Sequence changes in a minibinder against an actinomycete nitroreductase domain protein

The target is a nitroreductase domain-containing protein from Actinomycetes, and the sequence used here may represent a single domain of it. Its binding site combines strands, helices and loops, presenting exposed backbone, hydrophobic side chains and several charged groups.

Target sequence: MTSSPLEKPAHTNADLHPLVAGRWSPRIFDSSYELTDSQAMSLGEAFRWSPSSSNQQPWHVVILRSGTSLFDEISESGLGGFNQAWAPKSSAYAVLLADQLFEGKPRNQAATFFDVGLAASQLVTQTEAMGLRAHYMGGINPEAIAQTVGAKNQDVICIIAIGKQGTLENQSAELVEREQLERTRKEPGEVYSIDSKAN

Starting minibinder, 83 residues: SADVEGMSLEEQLERAQEMMAELIEQSKQGPEGEPTPEERERLQDLAEAMQRKLDEGGQDPEIAEQAAREAMKILMYLGGSWR

All structures described here, and all gains and losses in binding, come from computation rather than measurement.

In the starting design, binder helix 2 places Ile24 against target Asn141 and Ser27 against target Gly80 and Gly81. On binder helix 4, Arg69 forms a salt bridge with target Asp155, while Met72, Lys73, Met76 and Tyr77 lie along the target surface. The binder's C-terminal tail, Gly80 to Arg83, makes backbone hydrogen bonds with target Gly138 and Tyr136. Each step modifies the best design so far, called the working design, and is compared with it.

Step 1, Y77T+R83Q, gives weaker predicted binding. Binder Tyr77 rests against target Gly139, whereas the smaller threonine meets it through a backbone hydrogen bond. At the end of the tail, Gln83 keeps the backbone hydrogen bond to target Arg185 and adds one to target Arg23, but loses arginine's contact with target Ser25. The new bonds may not repay the lost packing, and both changes are discarded.

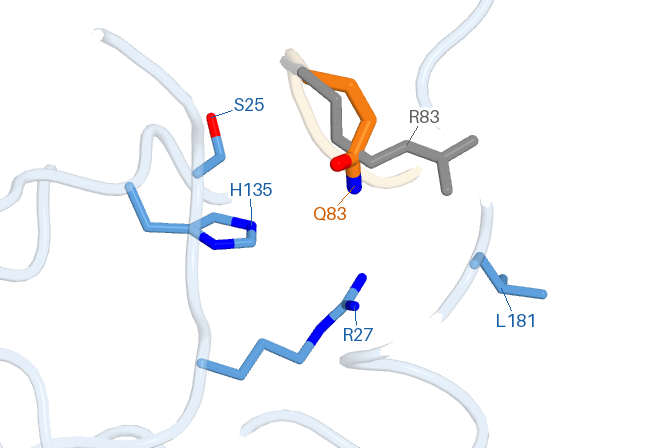
R83Q beside target Ser25, Arg27, His135 and Leu181, with the old side chain in gray, the new one in orange and target residues in blue. These views use one predicted model apiece and draw its polar contacts as dashes; the text goes by what most predictions agree on, which may be fewer bonds.

Step 2, Y77L+R83W, is predicted to impair binding. The binder can no longer be placed reliably, so the fate of the contacts with target Gly139, Ser25 and Arg185 is unknown. A bulky indole may suit the largely polar surroundings of the tail's end poorly, but losing the ring at position 77 could also be responsible. The starting design stays.

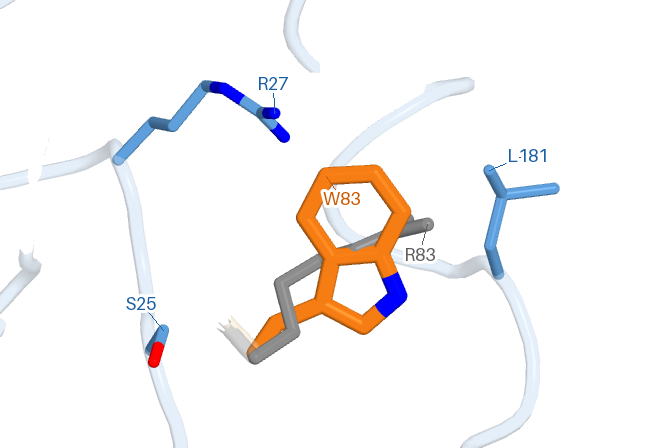
R83W with target Ser25, Arg27 and Leu181.

With M72F+G80N in step 3, computed binding goes up. On helix 4, Met72 touches target Gln109 and Phe113, while Phe72 lies against Phe113 and Ile157, a hydrophobic pair well suited to an aromatic ring. In the tail, Asn80 retains glycine's backbone hydrogen bond with target Gly138, adds one with Gly139, and hydrogen bonds through its side chain to target Asn83. Elsewhere, binder Ser81 gains a hydrogen bond to target Arg27, and binder Ser27 loses its bond with target Gly81. Either change could account for the gain, and both enter the working design.

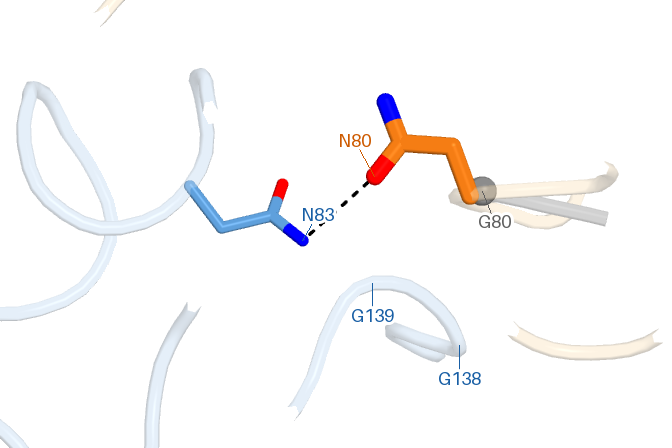
G80N with target Asn83, Gly138 and Gly139.

Step 4 introduces A68S+R83E, and predicted affinity decreases. Ala68 on helix 4 only grazes target Gln109, whereas serine hydrogen bonds to it, and binder Glu83 adds a salt bridge with target Arg27. Both look favorable locally, but binder Asn80 loses its hydrogen bond to target Asn83, and binder Arg69 and Tyr77 lose packing against target Asp155 and Gly139, respectively. These losses may outweigh the gains, and the pair is not adopted.

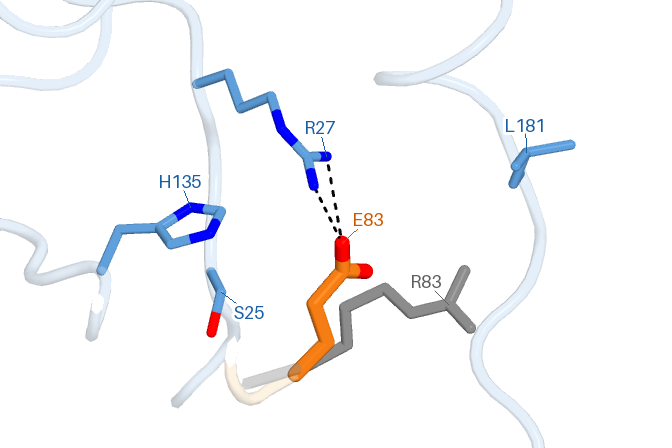
R83E with target Ser25, Arg27, His135 and Leu181.

In step 5, E34R+K73G makes predicted binding much weaker. Binder Glu34, in a loop, had touched target Phe82 and formed a salt bridge with target Arg178, while Lys73 on helix 4 had leaned on target Pro142. The variant yields no dependable complex and is dropped. Plausibly, arginine repels the former salt-bridge partner, and glycine both removes packing and destabilizes the helix.

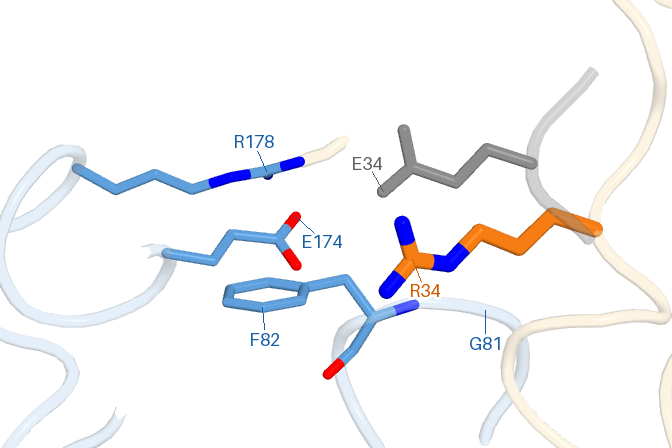
E34R with target Gly81, Phe82, Glu174 and Arg178.

Step 6 is A68L+S81H, for which computed binding goes down. Binder Leu68 makes fuller contact with target Gln109 than alanine does. In the tail, His81 keeps serine's hydrogen bond to target His135, exchanges target Arg27 for Asn83 as a partner, and reaches target Trp86. Its neighbor Asn80, however, loses hydrogen bonds with target Asn83 and Gly139, suggesting that the larger ring disturbs the tail's fit. The working design is unchanged.

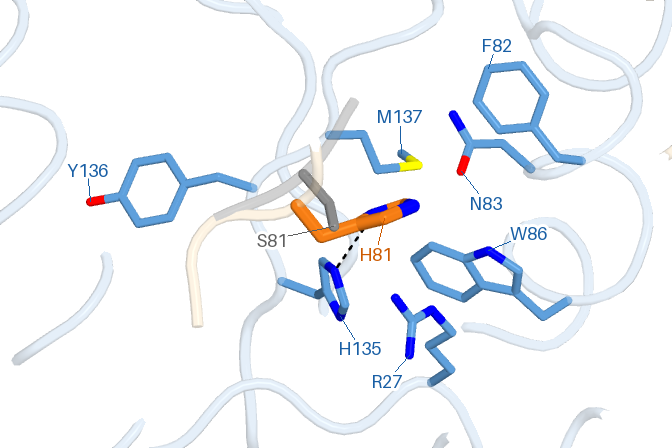
S81H among target residues including Arg27, Asn83, Trp86 and His135.

After Y77F+W82L in step 7, predicted binding is much stronger. Binder Phe77, lacking tyrosine's hydroxyl, stays against target Gly139 but no longer touches Ile140. In the tail, Leu82 preserves the packing and backbone hydrogen bond with target Tyr136, while giving up tryptophan's contacts with target Ser25, Met137, Gly138 and Cys158. These local losses do not explain the gain. Smaller side chains may let the whole binder settle better, since binder Ser27 and Glu34 now both hydrogen bond to the backbone of target Gly81. The two changes are carried forward together.

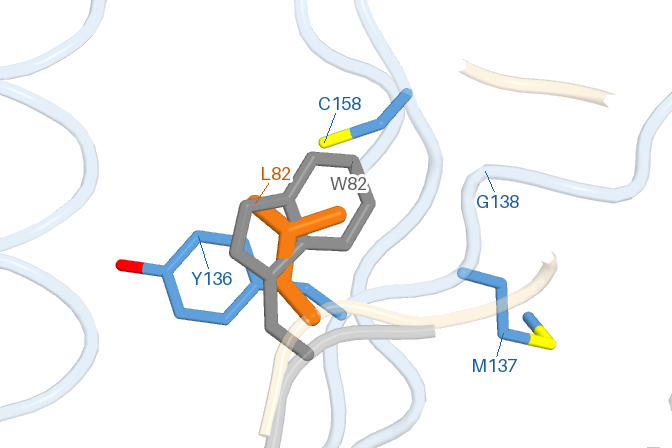
W82L with target Tyr136, Met137, Gly138 and Cys158.

Step 8, S27N+M76S, is predicted to impair binding severely. In the working design, Ser27 on helix 2 pairs its backbone with target Gly81, and Met76 on helix 4 covers target Gly138. No trustworthy arrangement emerges for the variant, which is set aside. Asparagine may crowd a close backbone approach, or serine may be too short and polar to replace methionine.

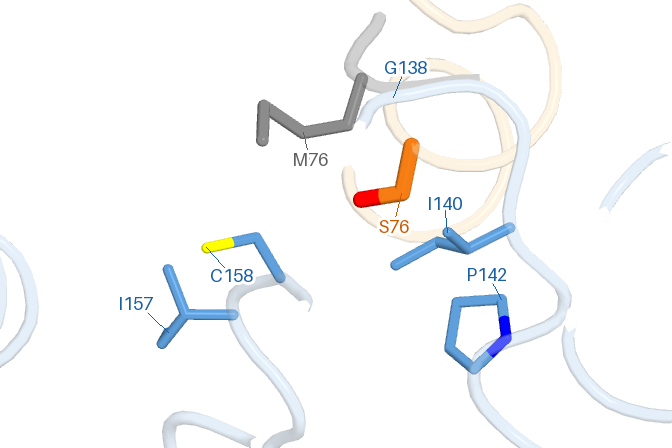
M76S with target Gly138, Ile140, Pro142, Ile157 and Cys158.

For E65R+F72L in step 9, predicted affinity decreases sharply. Both positions lie on binder helix 4, where Glu65 only skims target Pro106 and Gln109, while Phe72 sits against target Phe113 and Ile157. Leucine may cover that patch less well, although the charge reversal could matter too. The variant's position on the target is too uncertain to show new contacts, and neither change is kept.

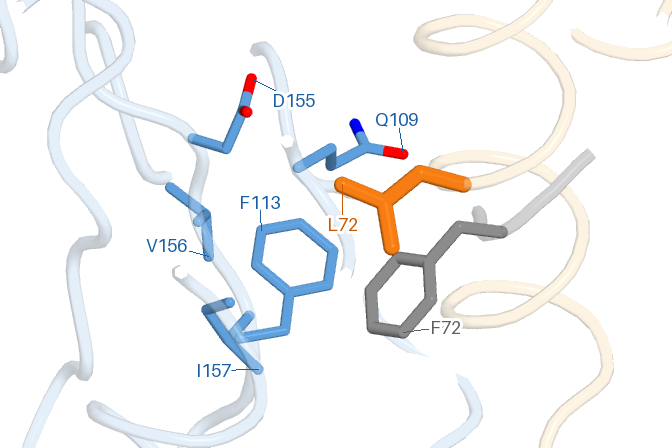
F72L among target residues including Gln109, Phe113 and Ile157.

Step 10 makes M76A+R83K, and computed binding goes down steeply. Again there is no reliable complex to inspect. Alanine removes most of the binder side chain that covers target Gly138, and lysine, like Arg83 before it, would hold a positive charge near target Arg27. Together with step 8, this suggests that position 76 needs a long nonpolar side chain, though neither step tests it alone. The working design stands.

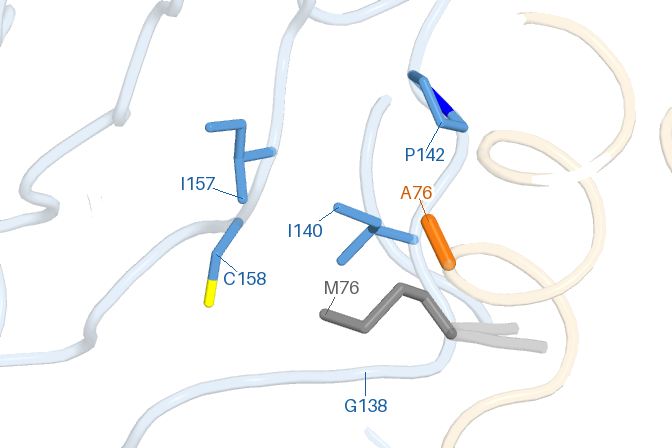
M76A with target Gly138, Ile140, Pro142, Ile157 and Cys158.

Step 11 repeats A68S+R83E, and this time predicted affinity increases. Binder Ser68 turns alanine's marginal contact with target Gln109 into a hydrogen bond. Binder Glu83 replaces the like-charge approach to target Arg27 with a salt bridge, touches target Ser25 and His135, and makes a backbone hydrogen bond to target Arg185. The losses seen in step 4 do not recur. Because the two backgrounds differ only by Y77F+W82L, that pair evidently alters how these changes are accommodated. Ser68 and Glu83 join the working design.

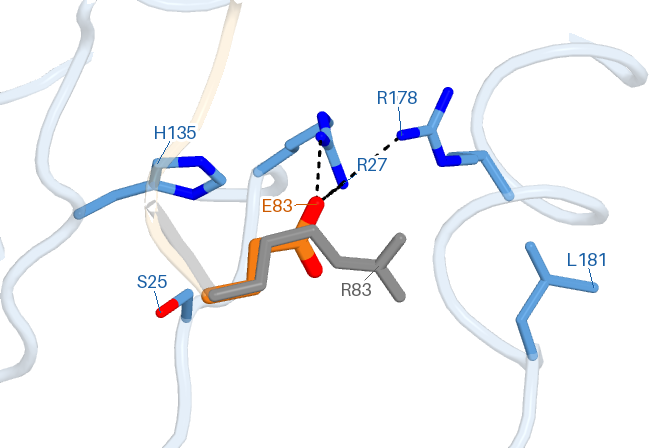
R83E with target Ser25, Arg27, His135, Arg178 and Leu181.

With I24A+L82W in step 12, predicted binding is far weaker. On helix 2, Ala24 hardly reaches target Asn141, against which isoleucine had rested. Binder Trp82 regains contacts with target Ser25, Met137 and Cys158, yet binder Ser27 loses its backbone bond with target Gly81, and binder Pro31 and Glu34 stop packing against target Phe82. This fits the idea that tryptophan shifts the binder at the expense of distant contacts, but shortening Ile24 could do so too. Both changes are rejected.

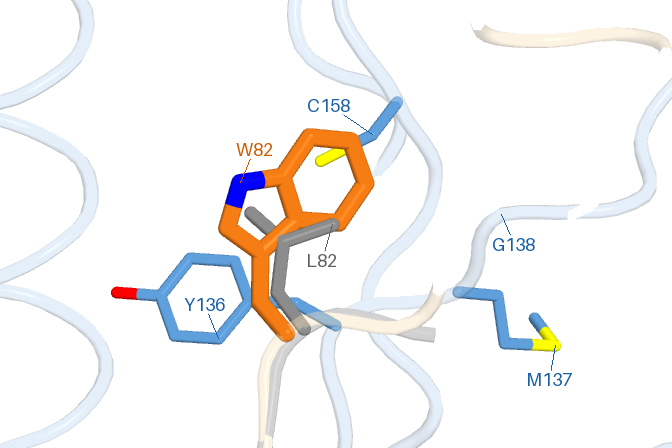
L82W with target Tyr136, Met137, Gly138 and Cys158.

Step 13, P31Y+E83Q, is predicted to impair binding. Binder Pro31 lies on target Gly81 and Phe82, whereas tyrosine meets target Glu174 and Arg178, and nearby binder Glu34 loses its hydrogen bond to Gly81. In the tail, Gln83 retains only the backbone bond to target Arg185. Glutamine resembles glutamate in size but cannot form the salt bridge with target Arg27, so the lost charge and the altered loop are both plausible causes. Neither change is retained.

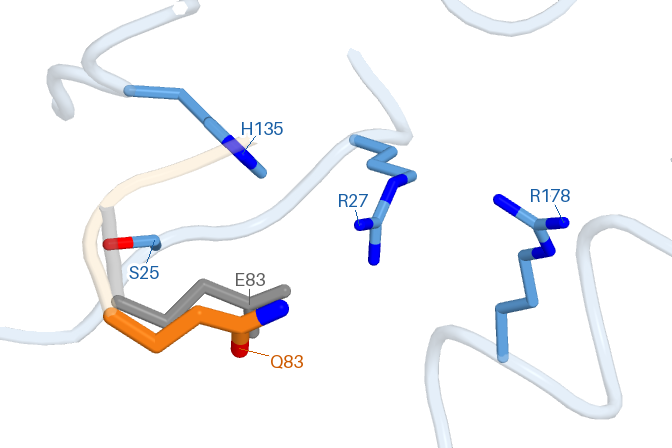
E83Q with target Ser25, Arg27, His135 and Arg178.

In step 14, with R69I+E83K, computed binding goes down markedly. On helix 4, Ile69 touches target Gln109, Phe113 and Asp155 but cannot reproduce arginine's salt bridge with Asp155. Binder Lys83 turns the attraction to target Arg27 into a meeting of like charges. Removing charge pairing at both positions probably explains the large drop, and the working design remains as it was.

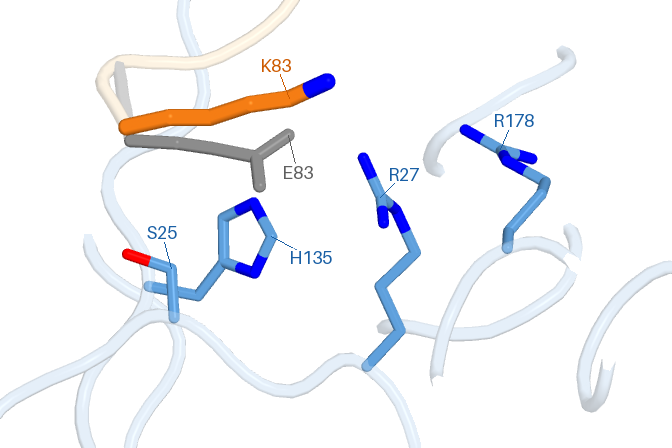
E83K with target Ser25, Arg27, His135 and Arg178.

Step 15 brings K28M+N80G, and predicted affinity decreases. On helix 2, Met28 settles against target Ser77, Leu79 and Asn141, a region that lysine only brushes. Binder Gly80 keeps the backbone bonds with target Gly138 and Gly139 but loses asparagine's contacts with target Phe82 and Asn83. Binder Pro31 and Glu34 also lose packing against Phe82, as does binder Lys73 against target Pro142. The methionine contacts apparently do not compensate, and the variant is discarded.

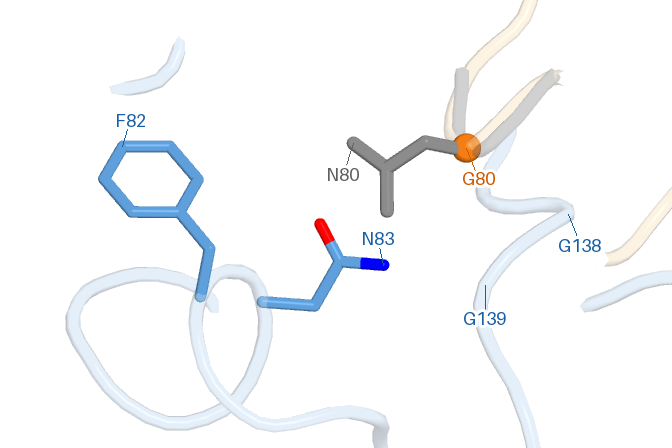
N80G with target Phe82, Asn83, Gly138 and Gly139.

Step 16, N80G+L82F, leaves predicted binding weaker. Binder Gly80 maintains its backbone hydrogen bonds but lacks the side chain that engaged target Phe82 and Asn83. Binder Phe82 holds target Tyr136 as leucine does and adds backbone hydrogen bonds to target Ser25 and His135, while binder Pro31 lifts away from target Gly81 and Phe82. A more flexible tail, a bulkier residue at binder position 82, or both may be responsible. The changes are not kept.

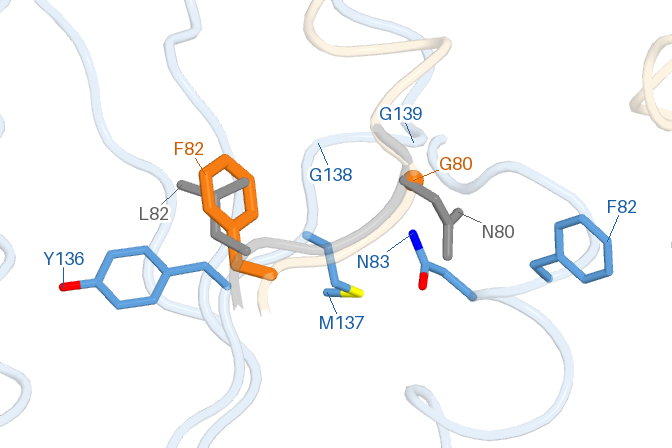
N80G+L82F with target Phe82, Asn83, Tyr136, Met137, Gly138 and Gly139.

The best design overall is the one from step 11, carrying A68S+M72F+Y77F+G80N+W82L+R83E. Its predicted binding is much stronger than that of the starting design, and its interface is modelled with confidence.

Final sequence: SADVEGMSLEEQLERAQEMMAELIEQSKQGPEGEPTPEERERLQDLAEAMQRKLDEGGQDPEIAEQASREAFKILMFLGNSLE

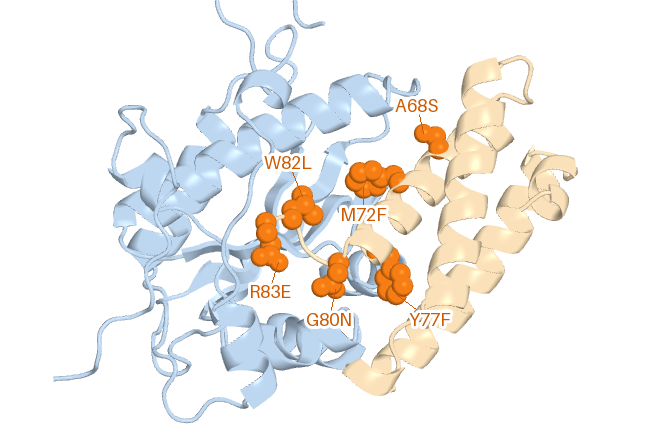
The whole final complex, with the target in pale blue, the binder in pale orange and side chains that differ from the start as orange spheres.

The predictions favor a binder whose helix 4 and tail carry the interface, with the tail backbone hydrogen bonded to target Tyr136, Gly138 and Gly139. Since changes always come in pairs, preferences at single positions are inferences. On helix 4, the favored residues are a small hydrogen-bonding side chain at 68 for target Gln109, arginine at 69 for Asp155, phenylalanine at 72 for Phe113 and Ile157, a long nonpolar side chain at 76 for Gly138, and phenylalanine at 77 for Gly139. In the tail, they are asparagine at 80 for target Asn83, serine at 81 for His135, leucine at 82 for Tyr136 and, with Phe77 and Leu82 in place, glutamate at 83 for target Arg27. Binder Ile24 adds support at target Asn141, as do binder Ser27, Pro31 and Glu34 around target Gly81 and Phe82.

The predictions disfavor breaking the salt bridges, putting a positive charge at binder position 34 or in place of Glu83, shortening Ile24, Lys73 or Met76, and placing rings at binder positions 81 or 82. Extra local contacts tend not to improve computed binding when they come with losses around target Gly81 to Asn83.